The target is a transcriptional regulator from Alphaproteobacteria, or possibly one domain of it. The site on it spans helices, a loop and neighbouring strands, and mixes hydrophobic patches with charged side chains. The binder is an antibody Fv.

Target sequence: MVDSTELAEVAVEASKILKAIANPDRLQILCMLVQEEMNVTSLEHATGIPQPRLSQHLARLRKEGLVTNQRNAKEIRYSLSSSEAQEIIALLHRLYCAPE

Starting design: VH: QVQLTESGPGLVAPSQSLSITCTVSGFSDGLLAIHWVRQPPGKGLEWLVVIYLFDLKFYNSALKSRLSISKDNSKSQVFLKMNSLQTDDTAMYYCARRNKENYWGQGTTLTVSS VL: DIELTQSPATLSVTPGDSVSLSCRASQSVSSSLHWYQQKSHESPRLLIKYASESASGIPSRFSGSGSGTDFTLSINSVETEDFGMYFCQQSNLLPRTFGGGTKLEIK

Structure prediction before any mutation:
Amino acid sequence: MVDSTELAEVAVEASKILKAIANPDRLQILCMLVQEEMNVTSLEHATGIPQPRLSQHLARLRKEGLVTNQRNAKEIRYSLSSSEAQEIIALLHRLYCAPE
Amino acid sequence: QVQLTESGPGLVAPSQSLSITCTVSGFSDGLLAIHWVRQPPGKGLEWLVVIYLFDLKFYNSALKSRLSISKDNSKSQVFLKMNSLQTDDTAMYYCARRNKENYWGQGTTLTVSS
Amino acid sequence: DIELTQSPATLSVTPGDSVSLSCRASQSVSSSLHWYQQKSHESPRLLIKYASESASGIPSRFSGSGSGTDFTLSINSVETEDFGMYFCQQSNLLPRTFGGGTKLEIK
């Protein structure tokens, strides 16, 4: 059970995630990364978000722990690293895109 | 175990339309993209289309005018449609899912013949 | 669209030989180049992802290298089960594209 002090701590943590997601560009980036790992070129192509804005959003998402990267030679490949973000994207898909 | 199964009409006359279904089972994360790929007999692989979350779709440039894709999340099914079939559309048609793992169906054969 | 050119088209070898298969892209695909094996009457099987990362369950005799436009799949000491078709595929841009394939056959 969660007491009032634990509830306040959970609310702070959840609020950080929600603030990081609450942007149309970042939401599109997360939607792609929940499905496939992508480098910056692939993300720009799939989302249409231009540089430098795309890289700025990726930096924000990485700082907040929602995405992680993996270096392969000179390429940086991004992936989703937050199960909470994955569940939130799934919820939004069900709410906004569910047929009948 | 994750499994993809294609089903389709097998034989279709020229100028008609193809409709094939990919049924996905054994997964817990139902949000992942589905790709379609075809392979004419004795030839290489040709990527056709992908459908992502929020109905984001990308098509093979040469075939875009003849292709459509849709899905039914409640049935875990993806539907590929292709219009104006010709004999060179004869191929094995695969659905595939790429995420952490790479899964392919067994394929379904389409023959376009009069 | 990004064209992938595979060479040679056919490679005839004796089991135990070591071989290299080439894939060349018409423009940079960074490291987003993957290798598939396809045996007769089977679906493609992923061997190497992202140019050099081995897929799950793939024997160590398969390795990949390259980045940008030039990529190589190497098979150290070919075994009889390795005969079949090999395709490269890029995932850097949409549409995804495949190479034309290399047939590995017994000499």

Numbering runs sequentially along each chain, without an antibody numbering scheme. Binder residues are marked VH or VL, and unmarked residues belong to the target. Each step tests one or more swaps on the baseline, the best design so far. All structures and outcomes here are computed, and none is measured.

Would swapping VL serine 31 to asparagine hurt the binder's grip? Prediction: No, binding should hold steady, and the baseline stays. In CDR-L1, the serine hydrogen-bonds to Glu75, whereas asparagine only rests against it. VL Tyr50 also loses its backbone hydrogen bond to Asn72. These bonds appear dispensable here.

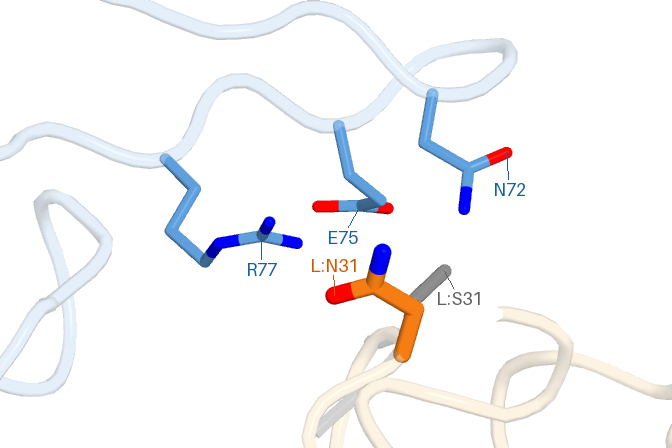
VL serine 31 to asparagine near Asn72, Glu75 and Arg77, with the old side chain gray, the new one orange and target residues blue. Here and below, any dashes link polar atoms that lie close in one sampled model; only those that persist from model to model count as bonds in the text.

Do VH leucine 32 to phenylalanine, VH phenylalanine 54 to tyrosine and VL leucine 94 to glutamate together improve recognition? Prediction: No, recognition is about the same, so none is kept. VH residue 32 remains peripheral. VH Tyr54 keeps Cys31 and Cys97 but gives up Leu92 and His93, while VL Glu94 preserves the packing and backbone hydrogen bond with His45. New packing on Met38, Thr41 and His45 may offset the losses, which include the VH His35 bond to Glu36.

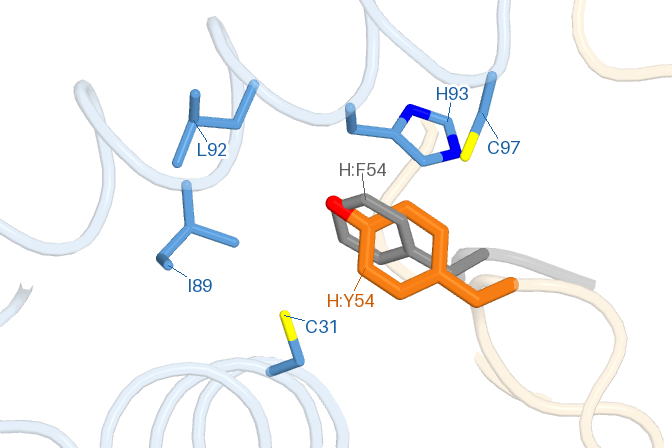
VH phenylalanine 54 to tyrosine near Cys31, Leu92, His93 and Cys97.

What happens to binding with VH leucine 31 to proline, VH leucine 53 to arginine and VH leucine 56 to arginine? Prediction: It likely falls sharply, and the swaps are dropped. In the baseline, VH Leu31 touches Ala90, VH Leu53 lies against Cys31, Gln35 and His93, and VH Leu56 covers Met32. The variant has no reliable modelled placement. Charges may suit this largely hydrophobic surface poorly, but proline could also distort CDR-H1.

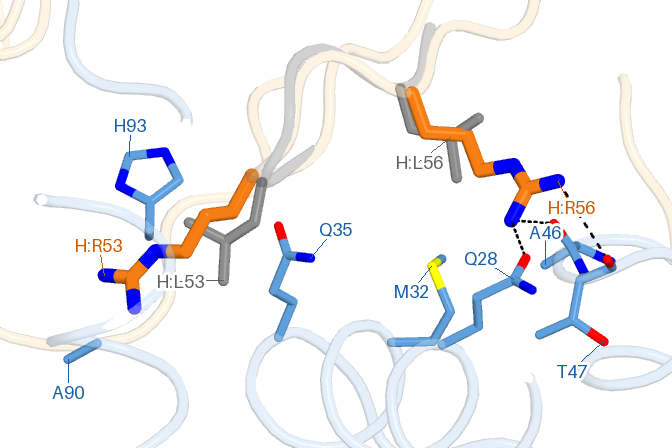
VH leucines 53 and 56 to arginine near Met32, Gln35 and His93.

Is the variant with VH leucine 31 to arginine a poorer binder than the baseline? Prediction: Yes, a poorer binder, so the leucine stays. Arginine retains the contact with Ala90 and adds a salt bridge to Glu87. The contacts do not explain the decline, though they show that a new salt bridge need not help.

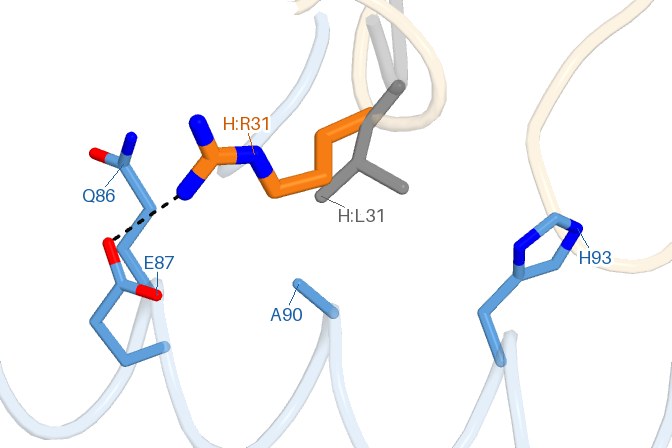
VH leucine 31 to arginine near Glu87 and Ala90.

Is combining VH tyrosine 52 to threonine, VL serine 91 to histidine and VL arginine 96 to asparagine an improvement or a regression? Prediction: A large regression, which is discarded. In the baseline, VH Tyr52 nestles against Met32, Gln35 and Glu36 and hydrogen-bonds to Glu36. VL Arg96 forms a salt bridge with that same glutamate, and VL Ser91 makes a backbone hydrogen bond with Ser42. No dependable complex emerges, perhaps because Glu36 loses these partners, though no swap can be singled out.

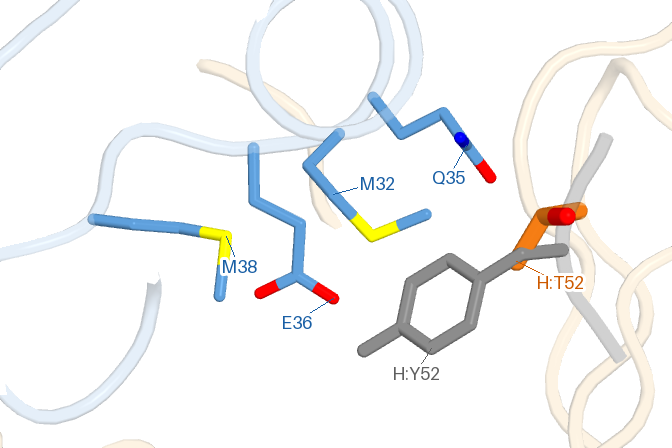
VH tyrosine 52 to threonine near Met32, Gln35 and Glu36.

Should a design with VL serine 31 to alanine, VL glutamate 53 to tryptophan and VL leucine 94 to isoleucine bind worse? Prediction: Yes, worse than the baseline, which stays. VL Ala31 no longer hydrogen-bonds to Glu75. VL Trp53 trades a hydrogen bond to Gln70 and a salt bridge with Arg77 for packing on Asn72. VL Ile94 touches His45 but loses the backbone bond. Together, these polar losses seem to outweigh gains at Met38 and Asn39.

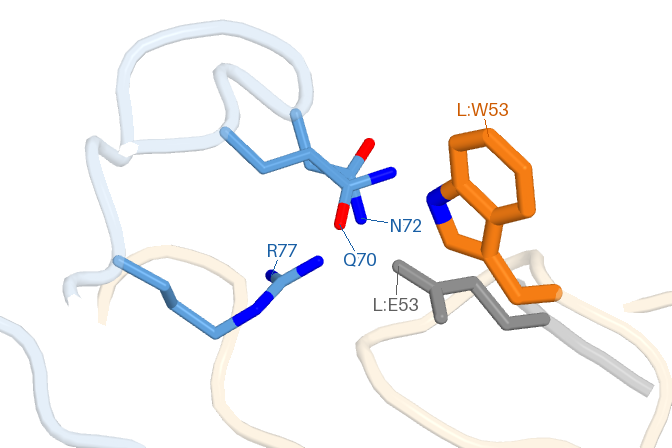
VL glutamate 53 to tryptophan near Gln70, Asn72 and Arg77.

Would VH aspartate 29 to glycine loosen the binder's hold? Prediction: No, binding should stay level, and the baseline is unchanged. This CDR-H1 aspartate only grazes Gln86, and glycine makes no lasting contact, so there is apparently little to lose.

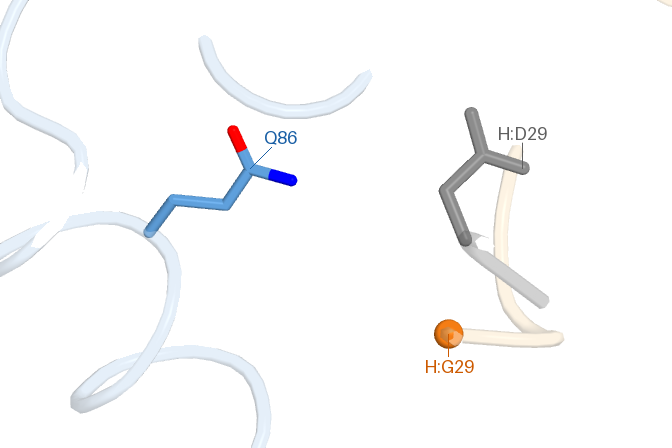
VH aspartate 29 to glycine near Gln86.

Do VH phenylalanine 54 to glycine, VL tyrosine 50 to lysine and VL serine 52 to threonine improve recognition? Prediction: No, recognition worsens greatly, and all are dropped. VL Ser52 merely brushes Asn72, but the other swaps remove well-placed rings. VH Phe54 sits among Cys31, Leu92, His93 and Cys97, and VL Tyr50 lies against Arg77. The variant cannot be placed with confidence, plausibly from losing either ring or both.

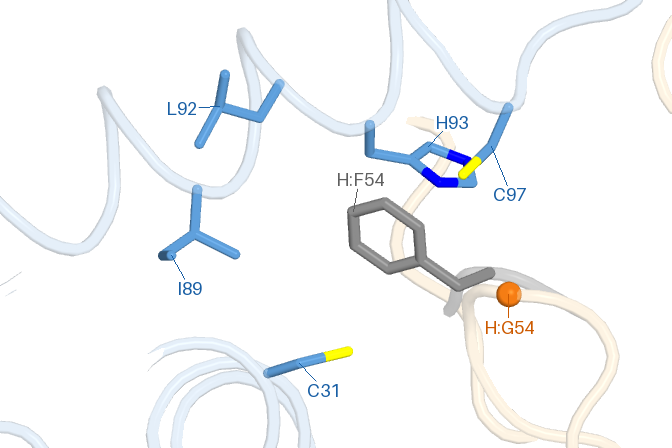
VH phenylalanine 54 to glycine near Cys31, Leu92, His93 and Cys97.

What happens to binding with VL tyrosine 50 to leucine alone? Prediction: It likely drops steeply, so the tyrosine stays. This CDR-L2 residue packs against Arg77 and makes a backbone hydrogen bond with Asn72. With leucine, the complex is no longer reliably modelled. A flat aromatic face suits arginine's charged group, and a branched side chain is probably a poor substitute.

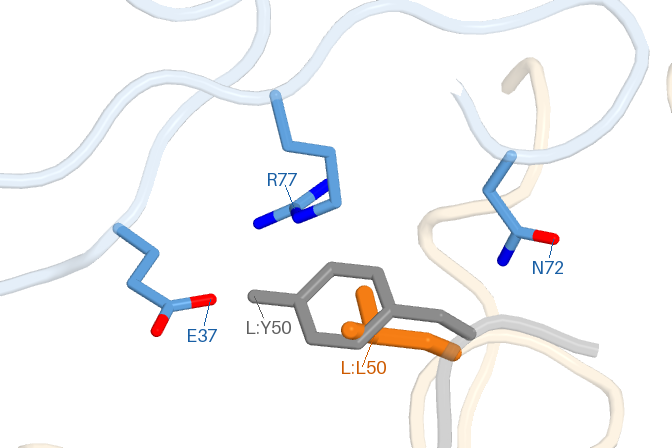
VL tyrosine 50 to leucine near Asn72 and Arg77.

Does VH leucine 31 to phenylalanine make a poorer binder? Prediction: No, an equivalent one, and the baseline stands. The ring reaches beyond Ala90 to Val34, Gln86 and Ile89. There is room for bulk here, but the broader contact brings no clear benefit.

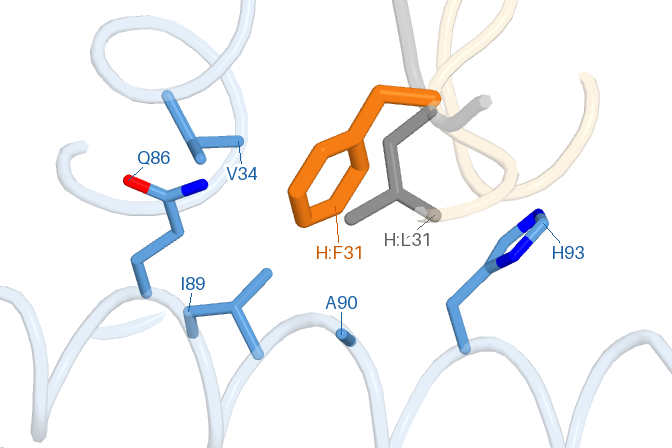
VH leucine 31 to phenylalanine near Val34, Gln86, Ile89 and Ala90.

Do VL serine 32 to aspartate, VL tyrosine 50 to phenylalanine and VL leucine 94 to aspartate amount to an improvement or a regression? Prediction: A large regression, so none is retained. VL Phe50 keeps the tyrosine's contacts. VL Asp32, however, bonds to Asn39 instead of Glu75, possibly repelled by the like charge, and VL Asp94 lets go of His45. VL Ser31 loses its bonds to Glu75, and VH Tyr52 its bond to Glu36. The aspartates look the likelier cause, though neither is tested alone.

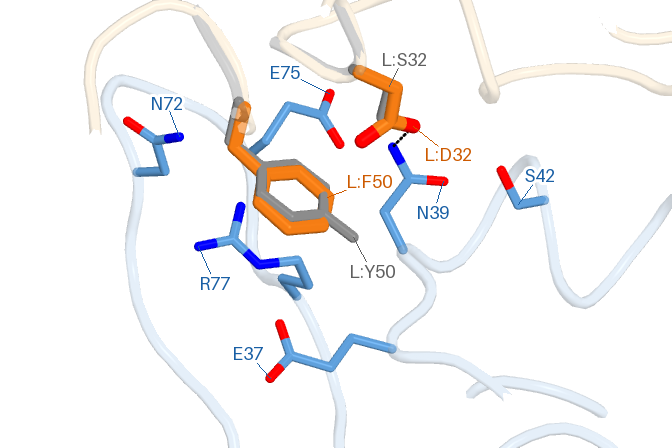
VL tyrosine 50 to phenylalanine and VL serine 32 to aspartate near Asn39, Glu75 and Arg77.

Should the design with VH tyrosine 52 to histidine bind worse than the baseline? Prediction: Yes, far worse, and the tyrosine stays. No trustworthy placement is found for this single CDR-H2 swap. Histidine is aromatic and can hydrogen-bond, but it may be too short to both cover Met32 and Gln35 and reach Glu36 as tyrosine does.

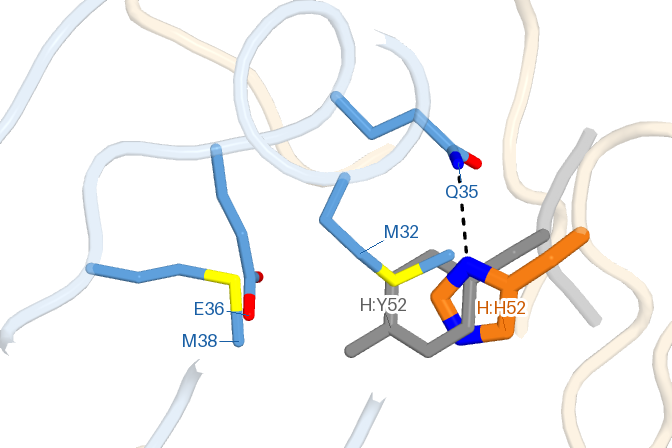
VH tyrosine 52 to histidine near Met32, Gln35 and Glu36.

Would VH leucine 31 to isoleucine, VH alanine 33 to leucine and VH tyrosine 52 to leucine hurt the grip? Prediction: Yes, they would weaken it severely, and they are discarded. Again the binder's position is uncertain. Leucine lacks the ring and hydroxyl of VH Tyr52, whose loss fits the previous step. The other swaps might also crowd the interface, as VH Ala33 lies close to Gln35 and Glu36.

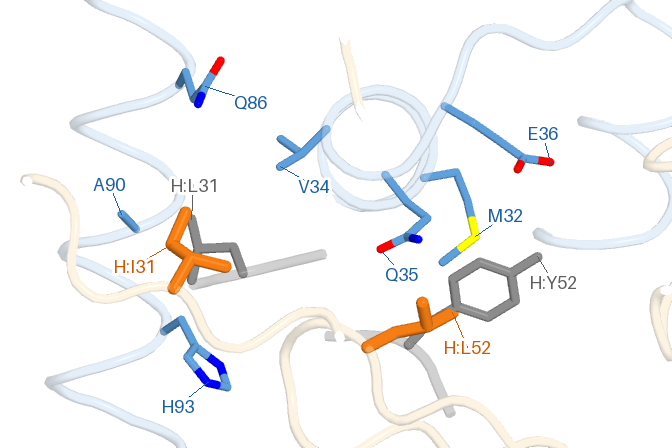
VH tyrosine 52 to leucine and VH leucine 31 to isoleucine near Met32, Glu36 and Ala90.

Does VH arginine 98 to lysine improve recognition? Prediction: No, recognition is essentially unaffected, and the baseline holds. This CDR-H3 arginine skims Gln35 and Glu36, and lysine skims only Glu36. Both are long and positive, and neither engages the target firmly.

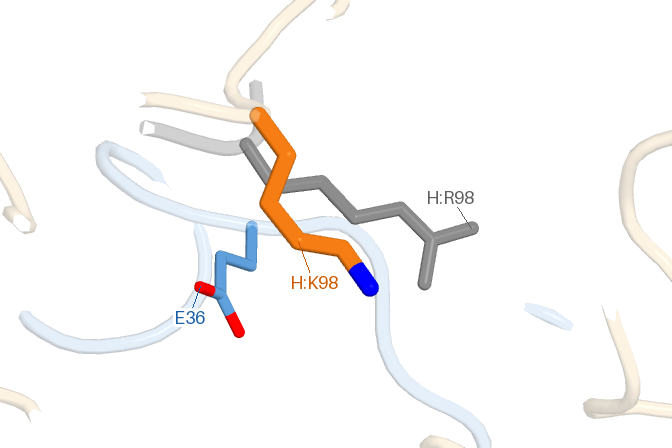
VH arginine 98 to lysine near Glu36.

What happens to binding with VL leucine 94 to serine? Prediction: It likely goes down, so the leucine remains. In CDR-L3, serine still touches His45, but the backbone hydrogen bond disappears. That bond was also missing in the isoleucine and aspartate variants and survived with glutamate, suggesting that the side chain helps position the loop.

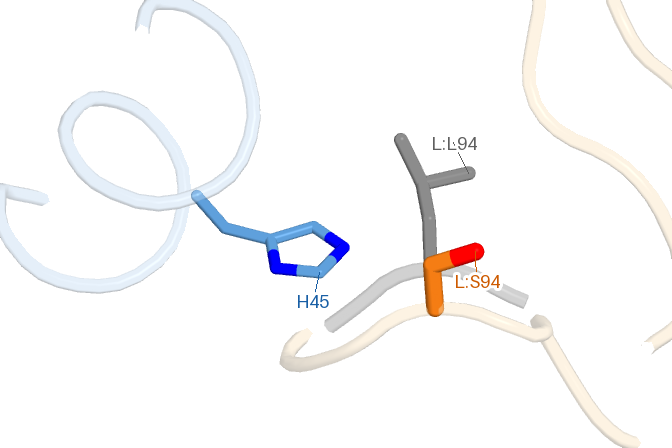
VL leucine 94 to serine near His45.

Does VH arginine 98 to histidine make a poorer binder? Prediction: No, a better one, and it becomes the baseline. Like arginine, histidine makes only glancing contact with Gln35 and Glu36. The gains lie elsewhere: VH Tyr52 extends its packing to Met38, and VH Lys71, in the framework, hydrogen-bonds to His93. The compact ring may let the binder settle differently, although the Met38 contact has appeared before without benefit.

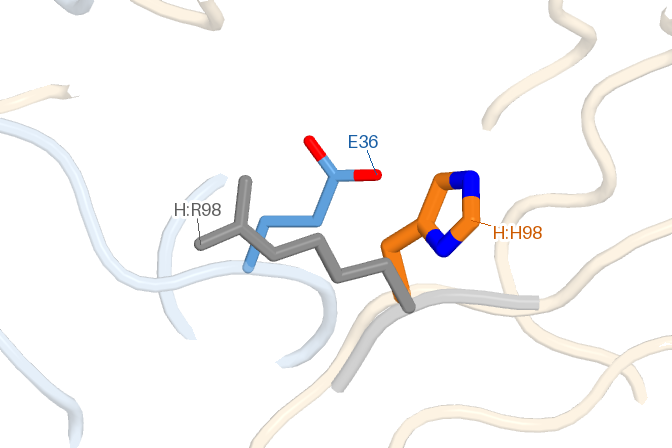
VH arginine 98 to histidine near Glu36.

Are VL serine 30 to aspartate, VL asparagine 92 to leucine and VL leucine 94 to phenylalanine an improvement or a regression? Prediction: Neither; the design performs on par and is not kept. VL Asp30 hydrogen-bonds to Asn39 but puts a negative charge near Glu75. VL Leu92 exchanges a bond to Asn39 for packing on Thr41, and VL Phe94 preserves the hold on His45. VH Tyr52 slips off Met38. Gains and losses may cancel.

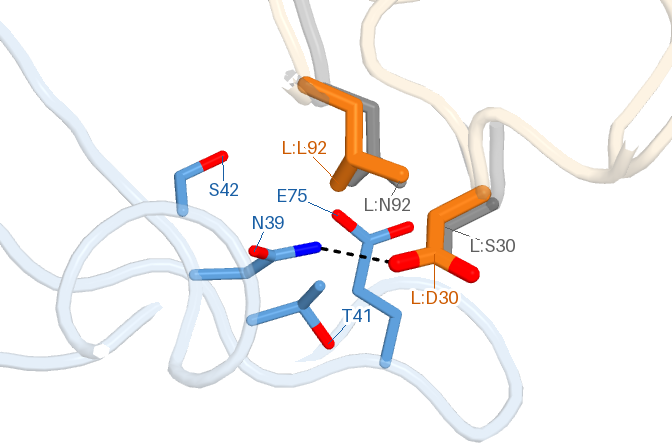
VL asparagine 92 to leucine and VL serine 30 to aspartate near Asn39, Thr41 and Glu75.

Should a design with VH glycine 30 to isoleucine, VH asparagine 102 to aspartate and VL asparagine 92 to leucine bind worse? Prediction: No, it should bind better, and all three swaps are kept. VH Ile30 reaches Ala90, where glycine had no stable contact. VL Leu92 again trades Asn39 for Thr41 while keeping the backbone bond with Ser42. VH residue 102 has no lasting target contact before or after. The added hydrophobic packing is a plausible cause, but no swap is isolated.

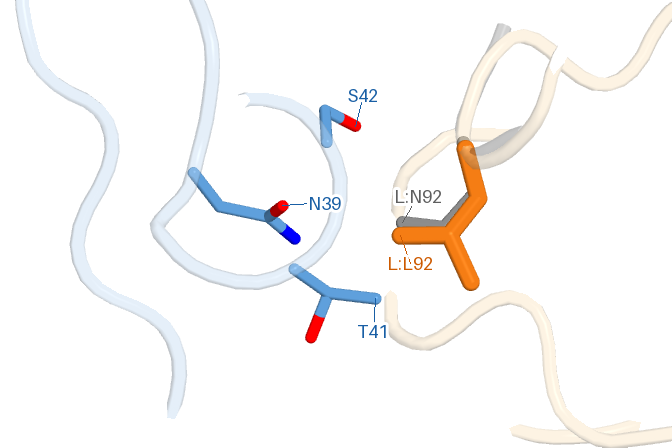
VL asparagine 92 to leucine near Asn39, Thr41 and Ser42.

This design is the best overall, carrying VH Ile30, VH His98, VH Asp102 and VL Leu92. Its interface is confidently modelled, and it is predicted to bind far better than the starting design.

Final design: VH: QVQLTESGPGLVAPSQSLSITCTVSGFSDILLAIHWVRQPPGKGLEWLVVIYLFDLKFYNSALKSRLSISKDNSKSQVFLKMNSLQTDDTAMYYCARHNKEDYWGQGTTLTVSS VL: DIELTQSPATLSVTPGDSVSLSCRASQSVSSSLHWYQQKSHESPRLLIKYASESASGIPSRFSGSGSGTDFTLSINSVETEDFGMYFCQQSLLLPRTFGGGTKLEIK

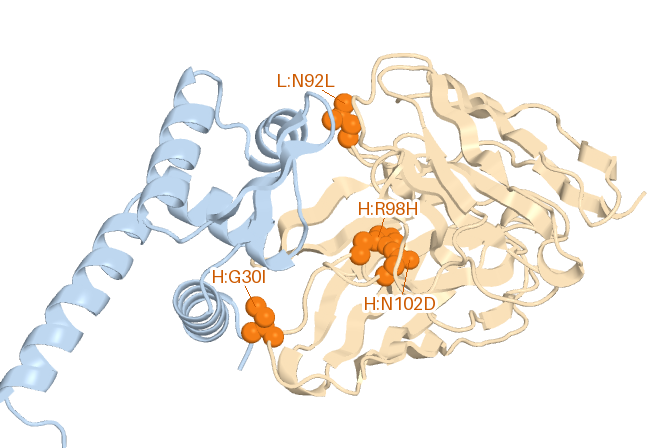
The final complex, with the target pale blue, the binder pale orange and side chains that differ from the start as orange spheres.

The predictions favor keeping two tyrosines: VH Tyr52 against Met32, Gln35 and Glu36, and VL Tyr50 against Arg77. Around them, the models pair VH Leu53, VH Phe54 and VH Leu56 with the surface formed by Cys31, Met32, Leu92, His93 and Cys97. They give Glu36 further partners in VH His35 and VL Arg96, and Arg77 an acidic one in VL Glu53. Support for these surrounding residues comes only from contacts and combined swaps.

The predictions also favor histidine at VH 98 and a residue at VL 94, such as leucine, that preserves the backbone bond with His45. More tentatively, they favor hydrophobic side chains at VH 30 and VL 92, facing Ala90 and Thr41. They argue against replacing either tyrosine with a smaller side chain, against arginine at VH 31 and against serine at VL 94. With less certainty, they also discourage charges on the hydrophobic patch and acidic residues beside Glu75.